# Fitting a nanobody to an anti-sigma factor antagonist

A protein surface that mixes oily and polar groups sets a binder two tasks at once: it must shield the hydrocarbon from water without stranding the polar atoms that lose their water in the process. The target here, an anti-sigma factor antagonist from Campylobacterota, has such a site, with helices bearing leucines and isoleucines among serines and lysines, bordered by loops. All structures and binding outcomes described here are computed, and none comes from an experiment.

Target sequence: MSISTTDLKKSKKITLLVQKFDVSNMQEIKQKINKEIKSKNSDIVIDLSFVSFLDSSGLSVLIATFKQLNAKKKKLQLCGLQEQPLELLKITQLHKIFTVINDCNSVQ

Starting nanobody: QVQLVESGGGLVQPRGSLRLSCAASGFTGDPLSMSWYRQAPGKEREMVSTIIEEIDFTNYSDSVKGRFTISRDNAKNTVYLHMNSLKPEDTAVYYCNALRGSLRPWGQGTQVTVSS

A model of the two together, with the target as the first chain:
Amino acid sequence: MSISTTDLKKSKKITLLVQKFDVSNMQEIKQKINKEIKSKNSDIVIDLSFVSFLDSSGLSVLIATFKQLNAKKKKLQLCGLQEQPLELLKITQLHKIFTVINDCNSVQ
Amino acid sequence: QVQLVESGGGLVQPRGSLRLSCAASGFTGDPLSMSWYRQAPGKEREMVSTIIEEIDFTNYSDSVKGRFTISRDNAKNTVYLHMNSLKPEDTAVYYCNALRGSLRPWGQGTQVTVSS
């Protein structure tokens, strides 16, 4: 199982149950995220607390999710970023686009 | 093998313009992002501009906003930095950088010198 979902008060939280989010699993995770977005019209929080490694393939899934939610006028938040995934966001300047929440328990 | 080749640097008068080019080759797919950095003598390398074309995202350091423009030509796999209203403090070696997979290659750099 590569994701789990939690319905929150204002959003749906999708937790990535992988240690590495990269080319090896990005298609599976992308398909599961797309299914969750289609099944509900809500803001999305992606919980990356278990993800210790992120590459540009995994990042492209987050970008695609952002685009899809923007088209539905819904928001994307990221929480639980570890050191390496956060550094990748900074290198790409995506930390200026993505809303990053430090504490996944503080999302609504 | 992956290569980034910068060109277009040179000597320019204040308030002048230059266009830098960065040609990318050897990638097994399009880079997610391409960026320009610069390094003046005795200073650390700093971000100048980044483009992620898939989401129409461009970003600039505060020191170049309104004067520099980043753009990408996907047909040529080339990114450009259009530099206008150049100042002596823009004098630096300008480097191109790309992100593809876990690879983050750098070009060799091109010198931009704005006369004082």

Residues are numbered sequentially along each chain, with no antibody numbering scheme. Each step makes one or more replacements in the template, meaning the best design so far, and is judged against it. The starting nanobody is the first template.

## Step 1: L99I+G101N

The CDR3 pair L99I+G101N is predicted to diminish binding. In the template, binder L99 rests against target S56 and L88, while the backbone of binder G101 hydrogen-bonds to S56. The variant has no reliable placement on the target, so its contacts cannot be read. Isoleucine branches nearer the backbone than leucine, and asparagine adds a side chain at a close approach, so either might disturb the loop. The template is unchanged.

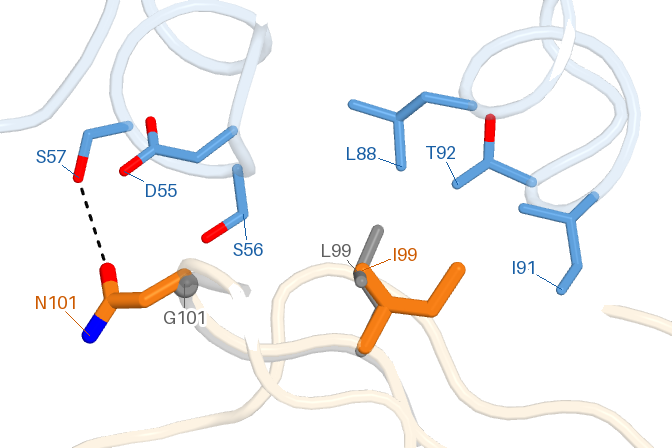
L99I+G101N near target S56 and L88, with old side chains in gray, new ones in orange and target residues in blue. The close-ups each come from a single predicted structure, whose polar contacts are dashed; the text counts only contacts that most of the models share.

## Step 2: L32K+F57I

With L32K+F57I, the nanobody is predicted to bind more weakly. Binder L32, in CDR1, normally meets target S56, L59 and I63, and binder F57, in CDR2, meets Q93 and I97. The variant's binding geometry is uncertain. A charge beside hydrocarbon and the loss of an aromatic ring are both plausible costs, and this step cannot separate them. Neither replacement is kept.

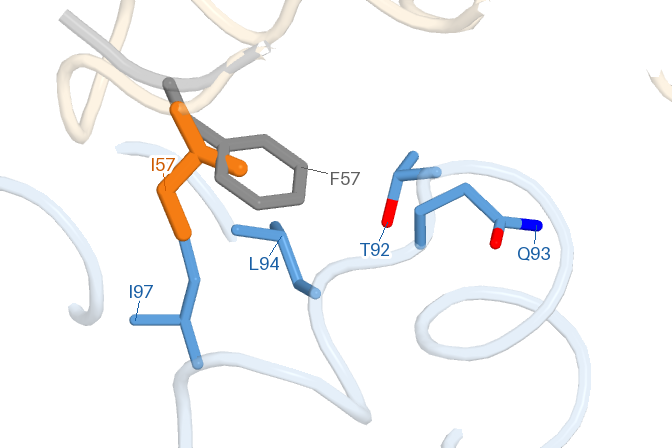
F57I near target Q93 and I97, with the variant overlaid on the earlier design's pose.

## Step 3: G101V+S102D

G101V+S102D is also expected to diminish binding, and is set aside. In the template, binder G101 supplies backbone hydrogen bonds to target S56, and binder S102 only grazes target F53 and D55. No dependable complex emerges for the variant. Valine may crowd the backbone approach, or the new aspartate may be repelled by target D55.

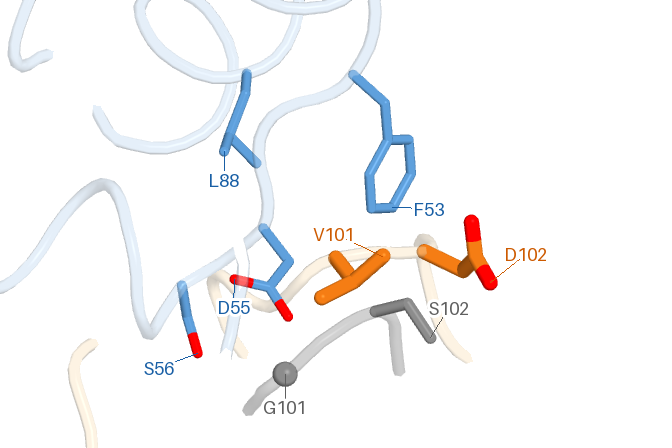
G101V+S102D near target F53, D55 and S56, with the variant overlaid on the earlier design's pose.

## Step 4: L32I

The single replacement L32I is predicted to make the nanobody bind more weakly. Isoleucine reaches the same target residues as leucine, S56, L59 and I63, so the contacts alone do not explain the loss. Because the two side chains are isomers, a reasonable inference is that shape matters here as well as oiliness. The template keeps L32.

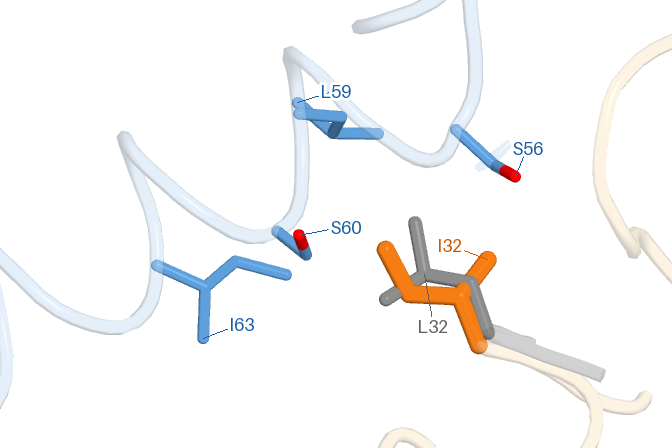
L32I beside target S56, L59, S60 and I63.

## Step 5: R104F

R104F is predicted to boost binding. The binder's arginine, in CDR3, lies against target I91, and phenylalanine keeps that contact while also reaching L88. Both partners are aliphatic helix residues, so a nonpolar ring probably covers them better than a flexible chain with a charged tip. This variant becomes the template.

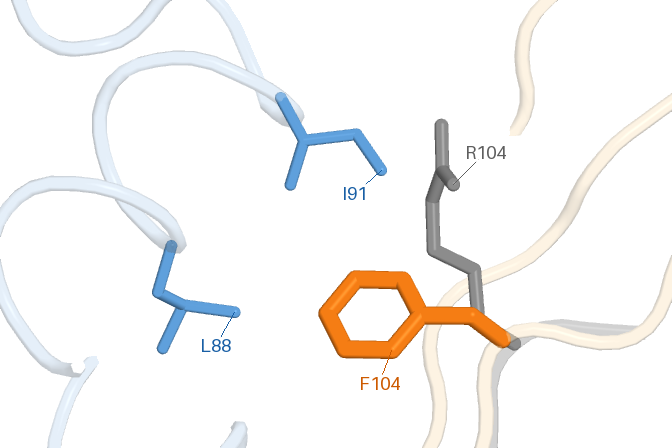
R104F beside target L88 and I91.

## Step 6: T50K+S102Y

For T50K+S102Y, the prediction is much weaker binding. In the template, binder T50 in CDR2 touches target Q93, and binder S102 touches target F53. The variant cannot be positioned with confidence. Both new side chains need more room, and lysine also brings a charge that may be hard to accommodate, but the loss cannot be assigned to either from this pair. The template stands.

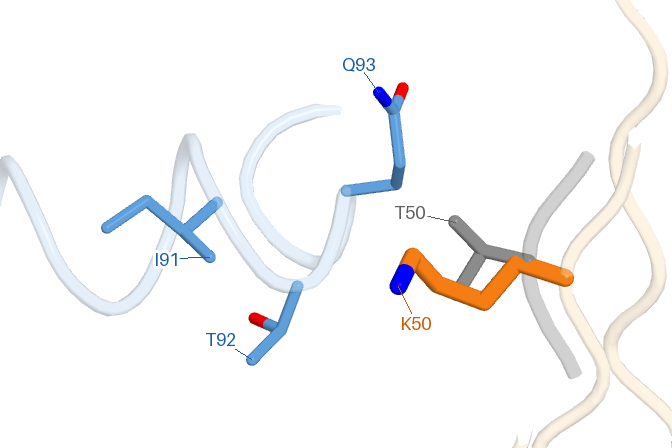
T50K near target I91, T92 and Q93.

## Step 7: L32E

L32E is predicted to diminish binding. Glutamate stays by target S56 and meets S60, but gives up leucine's contacts with L59 and I63. Nearby, binder I55 trades target K67 for I97. The carboxylate ends up among serines and away from the hydrocarbon, which suggests that the lost nonpolar cover is the cost. Leucine stays.

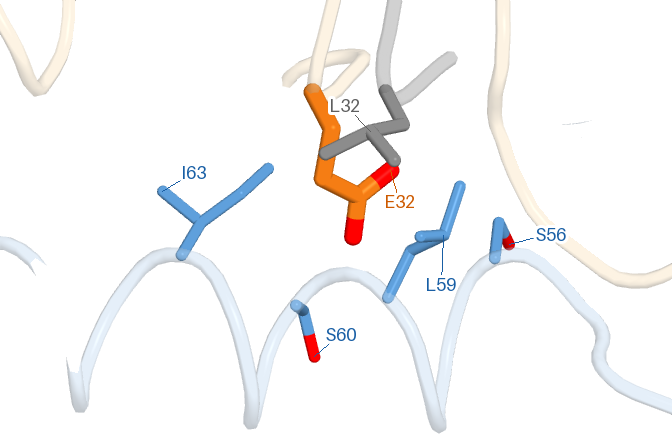
L32E beside target S56, L59, S60 and I63.

## Step 8: S102Y

On its own, S102Y is expected to make the nanobody bind more weakly. Tyrosine contacts target F53, as serine does, but binder G101 loses its backbone-to-backbone hydrogen bond with target S56. In CDR2, binder E54 settles against target K67 and binder I55 reaches I97. In this template the larger ring may pull its neighbor out of position, at a price those gains do not repay. The replacement is not adopted at this step.

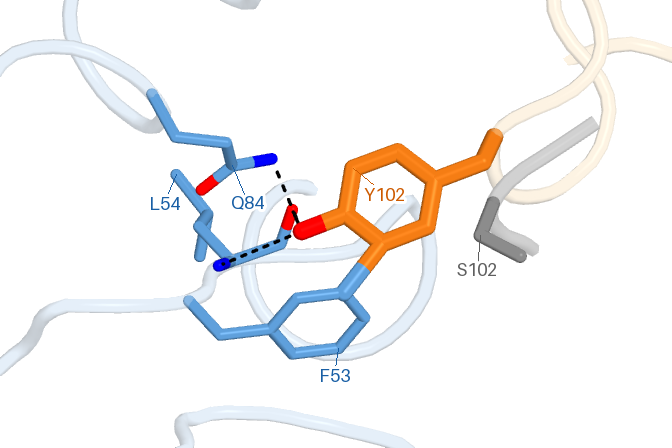
S102Y near target F53, L54 and Q84.

## Step 9: L32Y+F104W

L32Y+F104W is predicted to diminish binding sharply. It enlarges two binder side chains that already cover nonpolar surface: L32 at target L59 and I63, and F104 at target L88 and I91. The modelled complex is too uncertain to show what the new rings touch. One or both may be too large for the space, and the template retains the smaller pair.

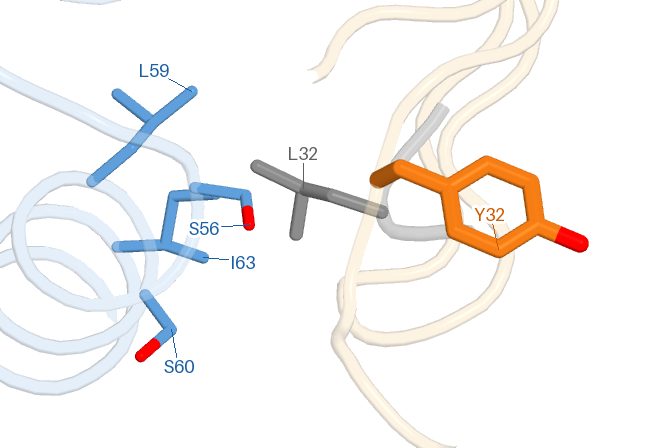
L32Y beside target S56, L59, S60 and I63.

## Step 10: S33R

With S33R, the nanobody is predicted to bind far more weakly. Binder S33, in CDR1, only brushes target T92, and the arginine variant finds no well-defined position on the target. A residue with little contact can still have little room, and a long, charged side chain here may hold the surfaces apart. Serine is retained.

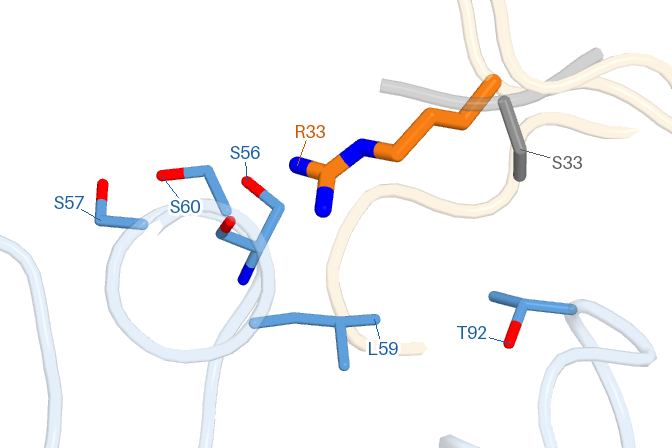
S33R near target S56, L59 and T92, with the variant overlaid on the earlier design's pose.

## Step 11: S33G+G101P

Binding is expected to diminish greatly with S33G+G101P. The pair alters the binder's light touch on target T92 and the backbone that hydrogen-bonds to target S56, and it yields no trustworthy complex. Proline lacks a backbone NH and restricts the loop's shape, while glycine may loosen CDR1. Either could contribute, and both are discarded.

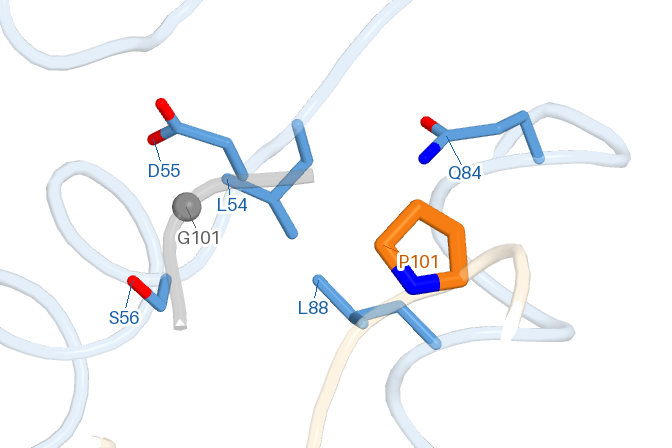
G101P near target D55, S56 and L88, with the variant overlaid on the earlier design's pose.

## Step 12: E54F

The CDR2 replacement E54F is predicted to make the nanobody bind more weakly. The backbone of binder E54 hydrogen-bonds to target K67, whereas phenylalanine lies against target I63 and A64 without that bond. The new nonpolar contact apparently fails to offset the lost bond, or the loss of a negative charge near the lysine. The template keeps E54.

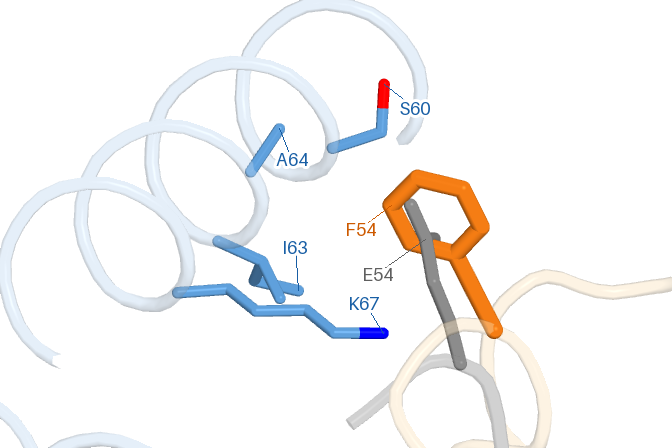
E54F near target I63, A64 and K67.

## Step 13: I55G+S102Y

Together, I55G+S102Y are predicted to boost binding. Binder I55 lies against target I63 and K67, but glycine makes no lasting contact, and Y102 touches target F53 as serine does. The changes spread through CDR2. Binder E53 forms a salt bridge with target K67, binder D56 moves against the same lysine, and binder I52 reaches target T92. In exchange, binder E54 loses its hydrogen bond to K67, and binder F57 and N59 lose their respective contact and hydrogen bond with target Q93.

S102Y alone is unfavorable on this same template in step 8, so I55G makes the difference, at least when tyrosine is present. Glycine may free CDR2 to turn its acidic residues toward the lysine. Both replacements enter the template.

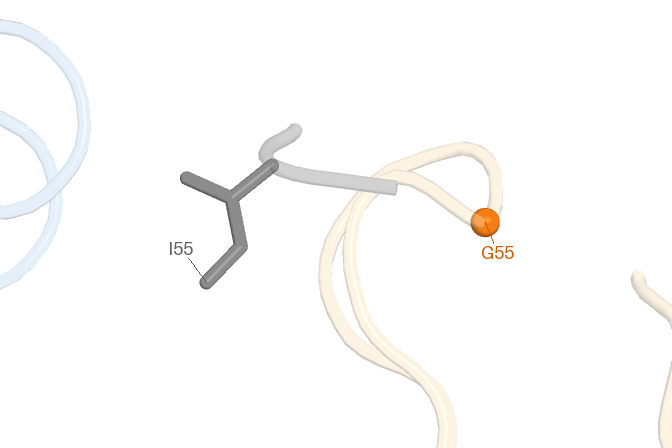
I55G, with the old binder overlaid on the new pose and no target residue near enough to draw.

## Step 14: L32Q

L32Q is predicted to diminish binding severely. Glutamine only skims target S56, abandoning L59 and I63, and the nanobody shifts on the target. Binder T50 leaves target Q93, and binder I52 leaves T92 and L94. Binder F57 picks up target I63 and L94, and binder N59 hydrogen-bonds to the backbone of T92, evidently without making up the loss. Since even a neutral polar residue fares badly, leucine's nonpolar fit seems to anchor the arrangement, and it stays.

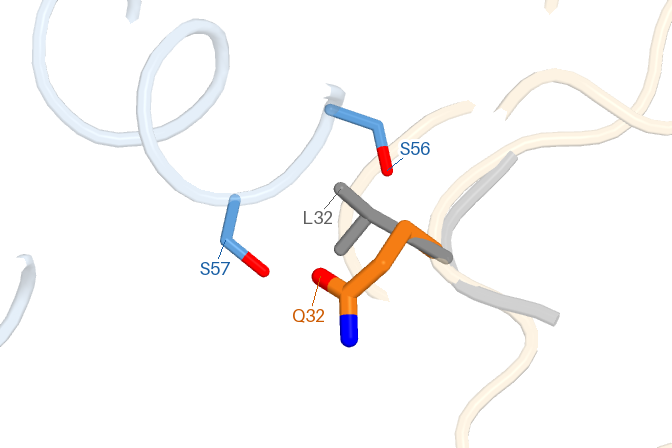
L32Q near target S56 and S57, with the old binder overlaid on the new pose.

## Step 15: S33A

S33A leaves predicted binding essentially unchanged. Alanine sits more snugly against target T92 than serine does, and binder F57 gains a contact with target I63. Set beside step 10, this suggests that the hydroxyl is dispensable while small size matters. With no clear gain, the template keeps S33.

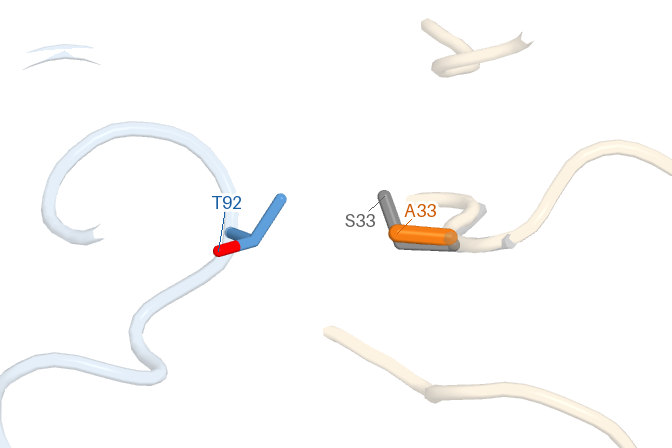
S33A beside target T92.

## Step 16: R100E

With R100E, the nanobody is predicted to bind more tightly. Arginine and glutamate at this CDR3 position both make only glancing contact with target S56, so direct contact does not explain the gain. The visible change is at binder Y102, which now hydrogen-bonds to target D22 and nestles against D22 and L54. Reversing the charge may let the loop seat its tyrosine better. E100 is carried forward.

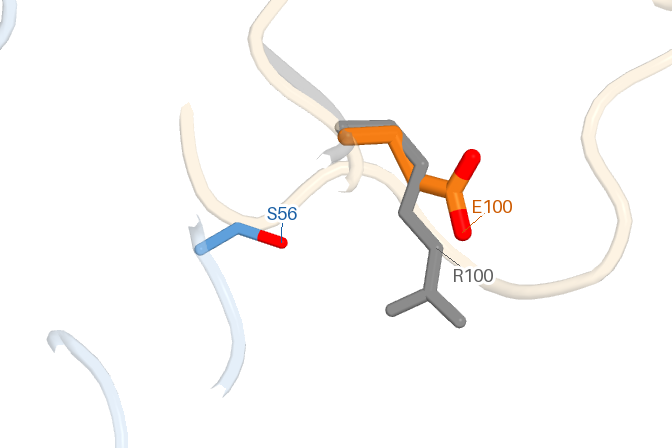
R100E near target S56.

## Step 17: T50I+D56W

The CDR2 pair T50I+D56W is predicted to boost binding. Binder I50 touches target T92 and Q93, just as threonine does. Binder D56 has a salt bridge with target K67, which tryptophan gives up to spread across I63, F66, K67, L94 and I97. Binder F57 regains target Q93 while leaving F66, binder N59 swaps simple contact with Q93 for a hydrogen bond, and binder I52 leaves target L94.

A broad ring suits this largely nonpolar patch, including the hydrocarbon stem of the lysine. That makes tryptophan a plausible source of the gain, although neither replacement is tested alone. Both are kept.

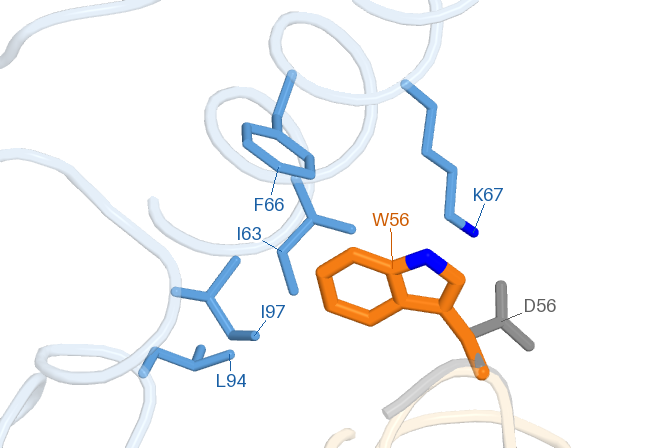
D56W beside target I63, F66, K67, L94 and I97.

## The resulting design

The best design overall comes from step 17 and carries T50I+I55G+D56W+R100E+S102Y+R104F. It is predicted to bind far more tightly than the starting nanobody, with a confidently modelled interface.

Final nanobody: QVQLVESGGGLVQPRGSLRLSCAASGFTGDPLSMSWYRQAPGKEREMVSIIIEEGWFTNYSDSVKGRFTISRDNAKNTVYLHMNSLKPEDTAVYYCNALEGYLFPWGQGTQVTVSS

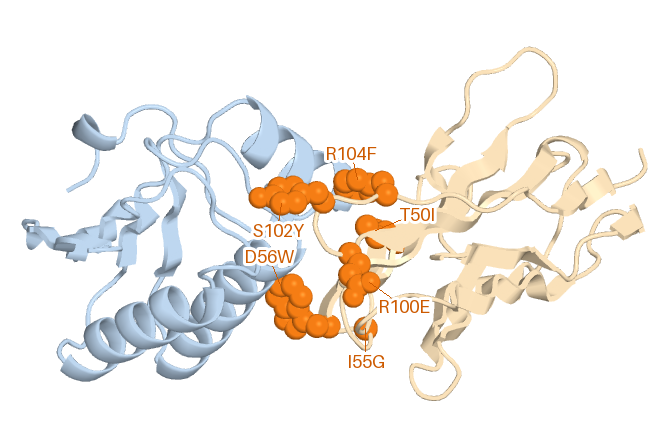
The whole final complex, with the target in pale blue, the binder in pale orange and side chains that differ from the start as orange spheres.

## What this target wants

The predictions favor well-fitted nonpolar side chains over the target's helices. Binder L32 covers target L59 and I63, where isoleucine, glutamate and glutamine all do less well. Binder L99 and F104 share target L88, with F104 also covering I91. Binder W56 spans the patch from target I63 and F66 to L94 and I97, with binder F57 alongside.

Polar partners complete the modelled interface. Binder E53 pairs with target K67, and binder N59 hydrogen-bonds to target Q93, which binder M47 and I50 also touch. The backbone of binder G101 bonds to target S56. Binder Y102 lies along target F53, L54 and D55 and hydrogen-bonds to D22, but it appears in favored designs only alongside G55, and makes its fullest contact once E100 is present.

The predictions argue against polar residues at binder position 32, a long charged side chain at 33 and phenylalanine at 54. They also suggest keeping G101 and avoiding lysine at 50 or tryptophan at 104, though that evidence comes only from paired replacements. Binder positions 55 and 100 hardly contact the target in the final design, yet the predictions favor glycine and glutamate there, probably for how they position their neighbors.